Scientist: The target is a ferritin/DPS domain-containing protein from Planctomycetia: MSNPRTVYEILQLLEKYHGQRRATYSRLAGDATDAMAQILLEHLVVLEDHSLKVVQGEMQQLDPKHATYLTSGPVLSQEVTHAGDCHCAGDPTFQESLACALESDHLLDQLLHRLEGCSAAPSVLGLAKRLRDLEETKGRQIANFTRMD

The starting nanobody, numbered sequentially along its chain, is: QVQLVETGGGLVQAGGSLRLSCAASGRPISEYIMAWFRQAPGTEREFVALISRGGVTDYADSVKGRFVISRDNDKNMAYLQMNSLKSEDTAIYYCGAEDISSLSLSSLRIRYAYWGQGTQVTVSS

A model of the two together, with the target as the first chain:
Amino acid sequence: MSNPRTVYEILQLLEKYHGQRRATYSRLAGDATDAMAQILLEHLVVLEDHSLKVVQGEMQQLDPKHATYLTSGPVLSQEVTHAGDCHCAGDPTFQESLACALESDHLLDQLLHRLEGCSAAPSVLGLAKRLRDLEETKGRQIANFTRMD
Amino acid sequence: QVQLVETGGGLVQAGGSLRLSCAASGRPISEYIMAWFRQAPGTEREFVALISRGGVTDYADSVKGRFVISRDNDKNMAYLQMNSLKSEDTAIYYCGAEDISSLSLSSLRIRYAYWGQGTQVTVSS
Repeated sequence: MSNPRTVYEILQLLEKYHGQRRATYSRLAGDATDAMAQILLEHLVVLEDHSLKVVQGEMQQLDPKHATYLTSGPVLSQEVTHAGDCHCAGDPTFQESLACALESDHLLDQLLHRLEGCSAAPSVLGLAKRLRDLEETKGRQIANFTRMD
Repeated sequence: QVQLVETGGGLVQAGGSLRLSCAASGRPISEYIMAWFRQAPGTEREFVALISRGGVTDYADSVKGRFVISRDNDKNMAYLQMNSLKSEDTAIYYCGAEDISSLSLSSLRIRYAYWGQGTQVTVSS
């Protein structure tokens, strides 16, 4: 799916993204040799799992055959399309784990801001706001770990 | 909400050993990072050891090689095996727990949301 045309297709992309990030963090946590990195990675698994469940809940409330069309689809960078794949260091330190998570969240934030520009329909704007609030909360939790330096 | 109770403290001669236990109730410790801290009179609490959910450990330099933290999730217990005890190990020892879901850091240190009431360890010369 290159560029999504419907709200449901956006949710499918988000489901794939969060599922892939959860799997990546889980794998890295299982092999981690740095205690603080393992702890952060396990926390990231929880955050991605929560995001995944929220997205899946939104998808279950939509009929795929009654797709709400976007007025123009968001243009996806190839980095977002592949952001679910591993771009984190193998056996990362705490700092490398933070950097990886923050880079991934930045790409997703770009997508969610564009979604609001793709339709004036109240249902789409409401969904976009709920998804942005979800990711903003996650982003604040992760960013707080960098302020301590 | 998890509740923590420490046991196993007491009086021991220098060079001896003690094993502290932290019994948890209310929630399974499999969801928590577990740690031990200690506090001598007139001082702030000092980090001793932590163990992640996956069993990766970290220790204060002052106890490395002498103390071993462990966990038994099936029994809902965490432990601190203390060997080669010194008089400077005399303190009240506290068990702490932090939920991985609500992880909080202060100055790159984990903030533990739940604490036991402590158990006294006294090391005599």

Colleague: All structures and binding changes here come from a model's predictions, not from measurements.

Scientist: The first candidate has I33F and L50F. Binder I33 rests against target I39, and binder L50 grazes target A35 and I39. Is it predicted to bind less well than the starting design?

Colleague: Yes, predicted binding is much weaker. No reliable pose emerges, perhaps because one or both rings are too bulky beside the target helix.

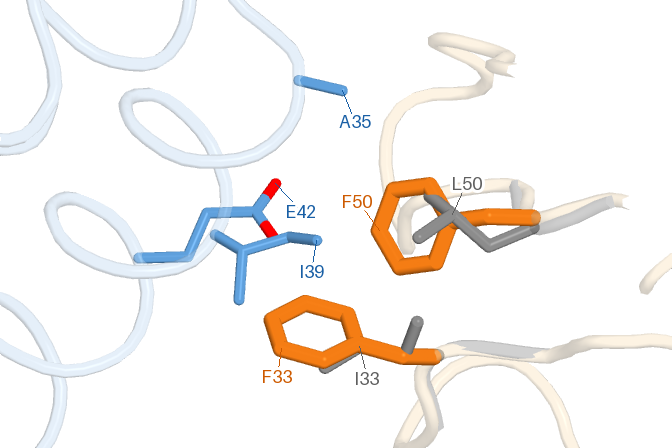
I33F and L50F on the earlier pose near target A35, I39 and E42, with old side chains gray, new ones orange and target residues blue. These views use one predicted model apiece and draw its polar contacts as dashes; a bond that most other predictions lack is treated as absent in the text.

Scientist: What happens with I110S, in CDR3, where the isoleucine has no consistent target contact?

Colleague: Predicted binding gets weaker. Serine makes no consistent contact either, so the contacts don't explain the loss.

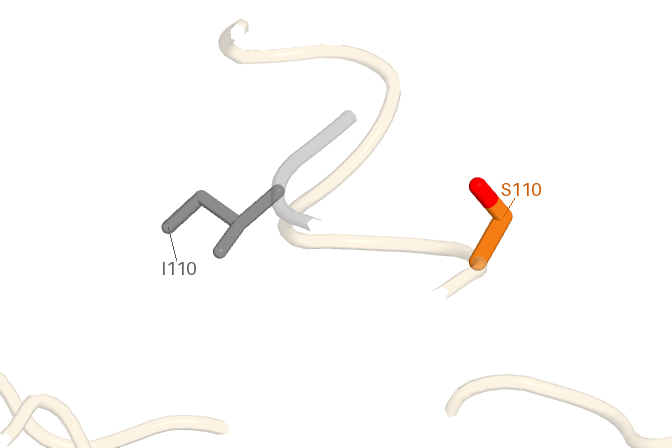
I110S, with the old binder overlaid on the new pose and no target residue close enough to show.

Scientist: Binder S52 hydrogen-bonds to target Q38 and lies against I39, while binder S102 has no regular partner. Is S52N with S102N neutral?

Colleague: No, it's predicted to be very detrimental, and the binder's placement becomes uncertain. Asparagine may be too long for serine's hydrogen bond, though neither mutation is tested alone.

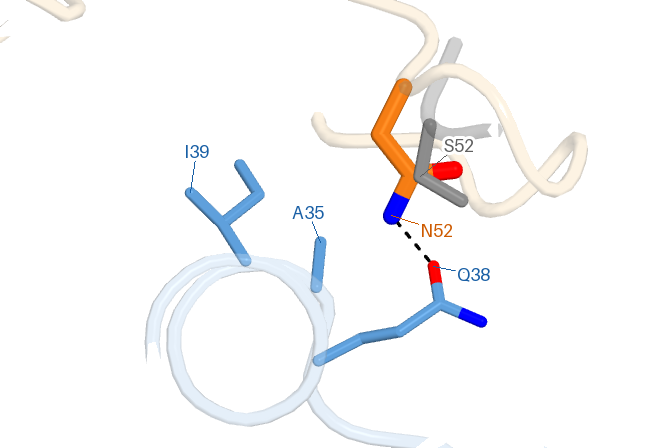
S52N beside target A35, Q38 and I39.

Scientist: Does I110L, replacing that same isoleucine without steady contacts, reduce predicted affinity?

Colleague: Yes, predicted affinity falls, and the pose is uncertain. Since serine and leucine both do worse, isoleucine's particular shape may help organize CDR3.

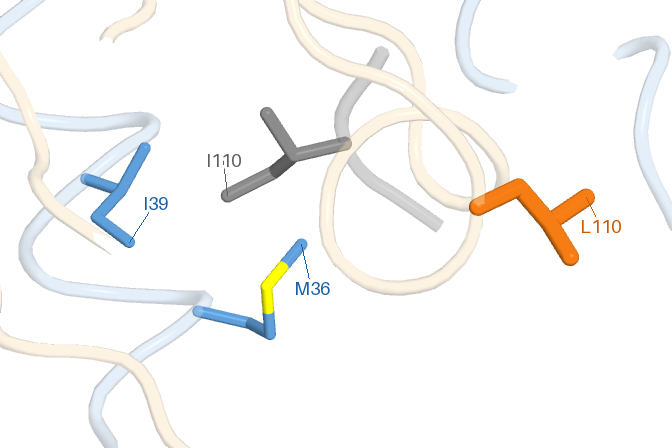
I110L on the earlier pose, with target M36 and I39.

Scientist: Binder G54, in CDR2, brushes target Q38 and E42. Is G54Y expected to bind less well?

Colleague: Yes, it's expected to bind far less well, with no dependable pose. The loop may need glycine's flexibility or lack room for a ring.

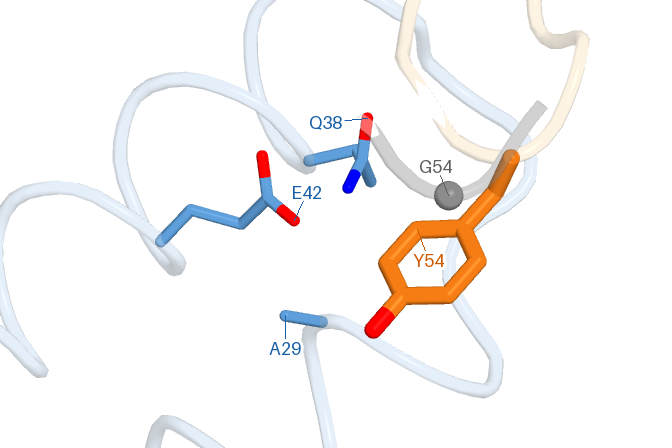
G54Y near target A29, Q38 and E42.

Scientist: What if we combine L50F and S52N, changing both the light touch on target A35 and I39 and the hydrogen bond to Q38?

Colleague: Modelled binding drops sharply, and no convincing complex forms. Each mutation has appeared in another losing pair, which suggests crowding here without singling out either.

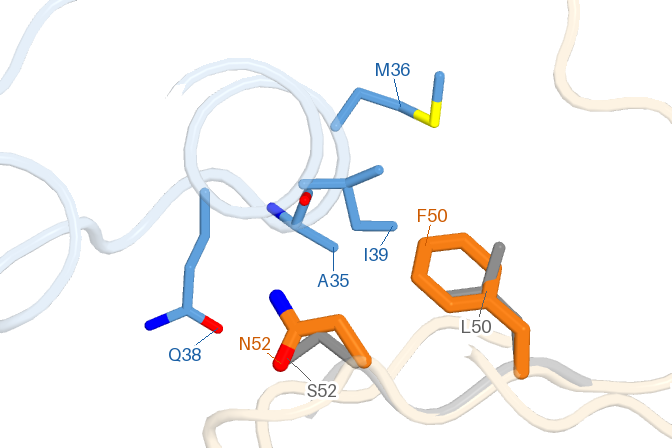
L50F and S52N on the earlier pose, with target A35, M36, Q38 and I39.

Scientist: Binder T57 just reaches target A35, and binder S107 has no stable contact. Is T57A with S107G neutral?

Colleague: No, it's predicted to be beneficial, and this becomes the working design. A57 still grazes A35, while G107 lightly meets target R147 and D149. Glycine may let CDR3 settle closer, but either mutation could be responsible.

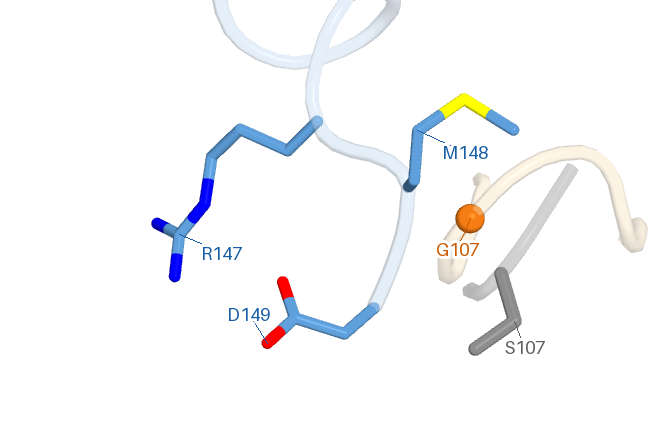
S107G with target R147, M148 and D149.

Scientist: Binder V56 sits against target A35 and Q38. Binder I100 contacts target I39, E42 and H43, with a backbone hydrogen bond to H43. Do V56D and I100T reduce predicted affinity?

Colleague: Yes, computed affinity falls steeply, leaving no trustworthy pose. Adding a charge at one packing site and a smaller, polar group at another probably undermines hydrophobic contact.

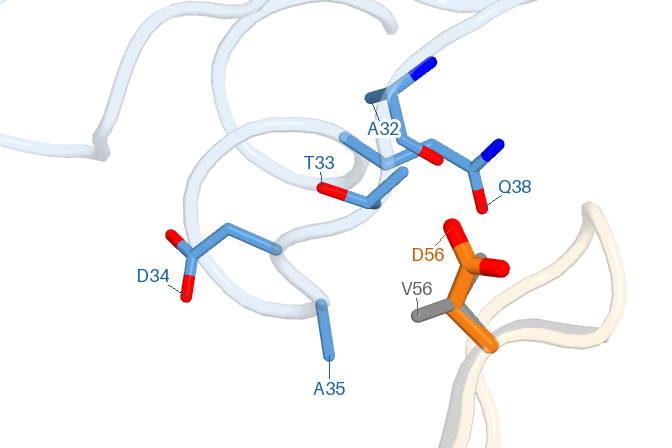
V56D on the earlier pose, with target A32 to A35 and Q38.

Scientist: Binder I33 leans on target I39, and binder L105 on target F94 and F145. Is I33R with L105A expected to bind less well than the working design?

Colleague: Yes, predicted binding is much weaker, and the pose is unresolved. Arginine brings charge to a nonpolar contact and alanine has little reach toward the rings, so both plausibly hurt.

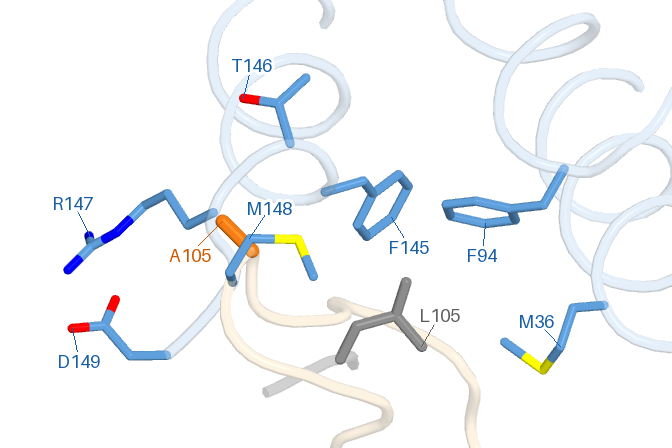
L105A on the earlier pose, with target residues including M36, F94, F145 and M148.

Scientist: Binder L108 nestles against target F94 and M148. What happens if we go with L108G?

Colleague: Predicted binding improves, so the mutation is kept. G108 forms a backbone-to-backbone hydrogen bond with target R147. Glycine probably allows a close main-chain approach that outweighs the lost packing.

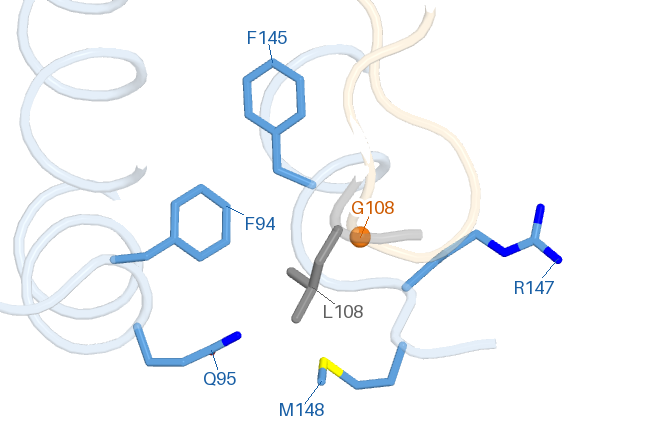
L108G with target F94, Q95, F145, R147 and M148.

Scientist: Binder S101 skims target H43 and V46, while binder L105 contacts target F94 and F145. Is S101N with L105K neutral?

Colleague: No, it's predicted to be detrimental. N101 only grazes V46, K105 has no steady partner, and the pose shifts. Binder F37, F47 and L50 gain packing against target M148, R147 and I39, respectively. However, binder R53 and L103 lose theirs against target E42 and I39, and I100 loses its hydrogen bond. Lysine's charge may suit the aromatic patch poorly.

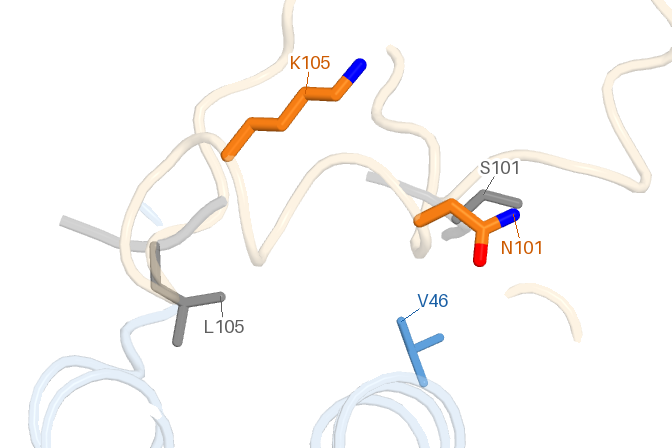
S101N and L105K with target V46, the old binder overlaid on the new pose.

Scientist: Binder S104 makes no lasting target contact. Does S104R reduce modelled affinity?

Colleague: No, predicted affinity stays about the same. Arginine finds no partner either and may simply face solvent. The working design keeps serine.

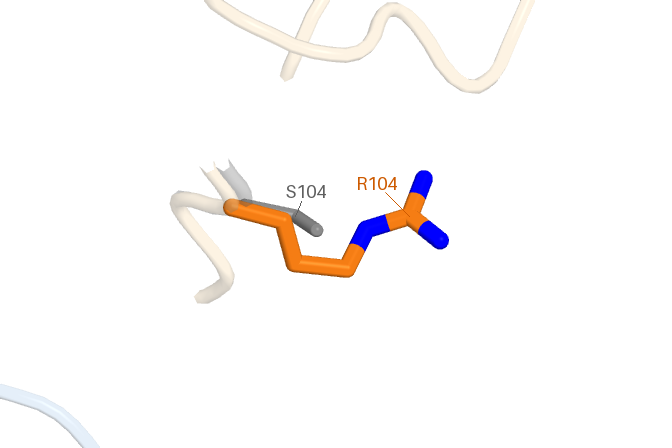
S104R, with no target residue near enough to show.

Scientist: Binder R53 packs and forms a salt bridge with target E42, and binder G107 brushes target R147 and M148. Is R53F with G107D expected to bind less well?

Colleague: Yes, computed binding is far weaker. F53 still lies against E42 but cannot pair with its charge. D107 has no steady contact, and binder L105 loses target F94. The missing salt bridge and a stiffer CDR3 could both contribute.

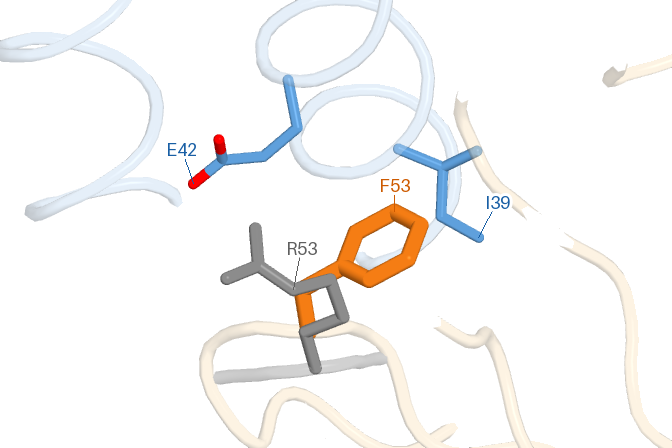
R53F beside target I39 and E42.

Scientist: What happens with I100H and L103I? Binder I100 covers target I39, E42 and H43, and binder L103 spans target I39, H43 and F145.

Colleague: Modelled binding weakens. H100 only skims E42, H43 and V46, without the backbone hydrogen bond. I103 keeps I39 and F145 but loses H43, and binder L105 leaves target F94. The original shapes seem to fit this helix better.

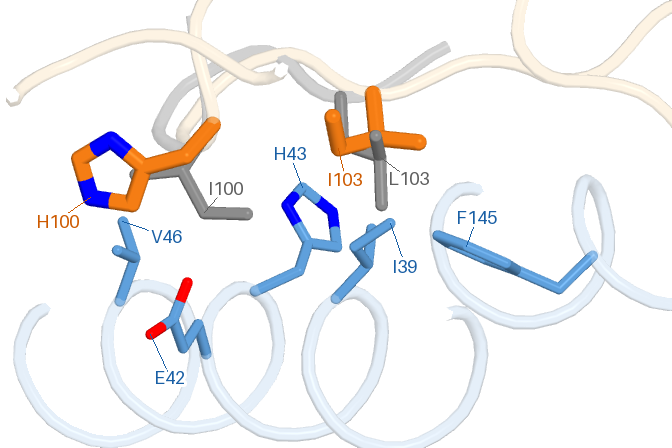
I100H and L103I with target I39, E42, H43, V46 and F145.

Scientist: Binder S52 hydrogen-bonds to target Q38 and contacts I39, while binder G54 grazes target Q38 and E42. Is S52D with G54L neutral?

Colleague: No, it's predicted to be strongly detrimental, with no reliable placement. Every candidate enlarging either residue fares badly, suggesting that space is tight.

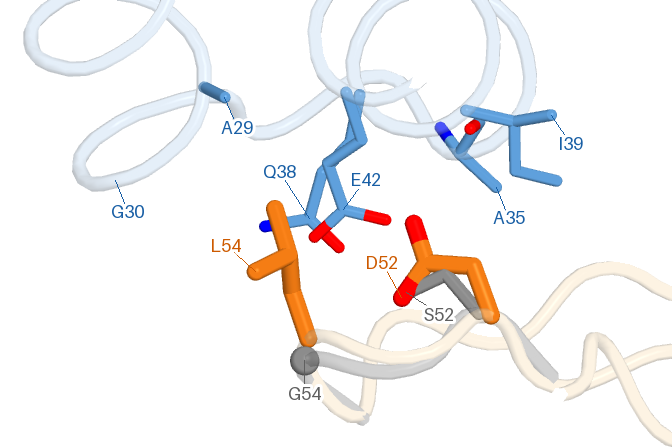
S52D and G54L on the earlier pose, with target residues including Q38, I39 and E42.

Scientist: Binder V56 contacts target A35 and Q38, and binder E98 has no regular partner. Do V56I and E98Q reduce computed affinity?

Colleague: No, predicted affinity rises, and both are kept. I56 retains those contacts and adds target T33 and D34, while Q98 makes no steady contact. Isoleucine's extra reach is a plausible cause, though removing the charge at 98 may also matter.

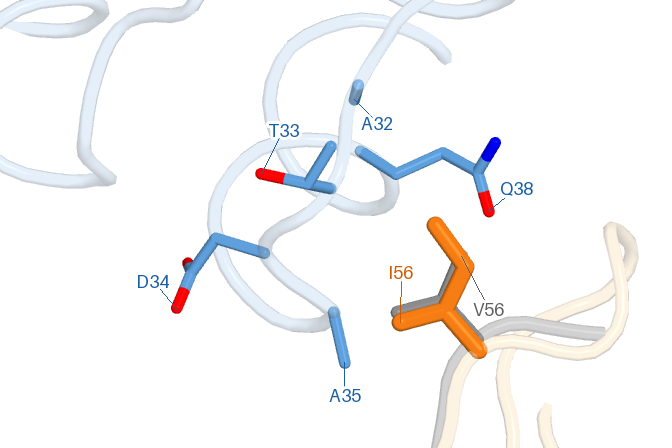
V56I with target A32 to A35 and Q38.

Scientist: Which design is best overall?

Colleague: The one carrying V56I, T57A, E98Q, S107G and L108G, which has a confidently modelled interface and is predicted to bind far better than the start: QVQLVETGGGLVQAGGSLRLSCAASGRPISEYIMAWFRQAPGTEREFVALISRGGIADYADSVKGRFVISRDNDKNMAYLQMNSLKSEDTAIYYCGAQDISSLSLSGGRIRYAYWGQGTQVTVSS

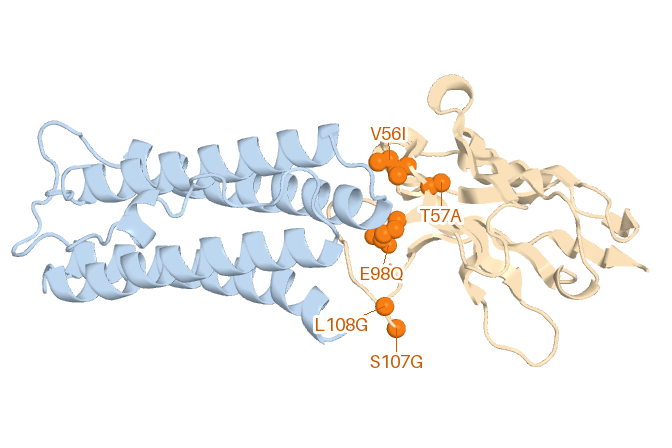
The final complex, with the target pale blue, the binder pale orange and mutated side chains as orange spheres.

Scientist: So what does this target want from a binder?

Colleague: The predictions favor aliphatic side chains around target I39, supplied by binder I33, I100, L103 and, in the final complex, I110. Binder L103 and L105 cover target F145, and I56 reaches target T33 to A35 and Q38. The polar anchors are a small serine at 52 for target Q38, a positive arginine at 53 for target E42, and I100's backbone hydrogen bond to target H43. Glycine is favored at binder 54 and 108, and possibly 107.

They argue against replacing binder I110 with serine or leucine, adding bulk at 33, 50, 52 or 54, and putting polar or charged groups at 33, 56, 100 or 105. Most of those warnings come from paired mutations, so the blame on any one position is tentative.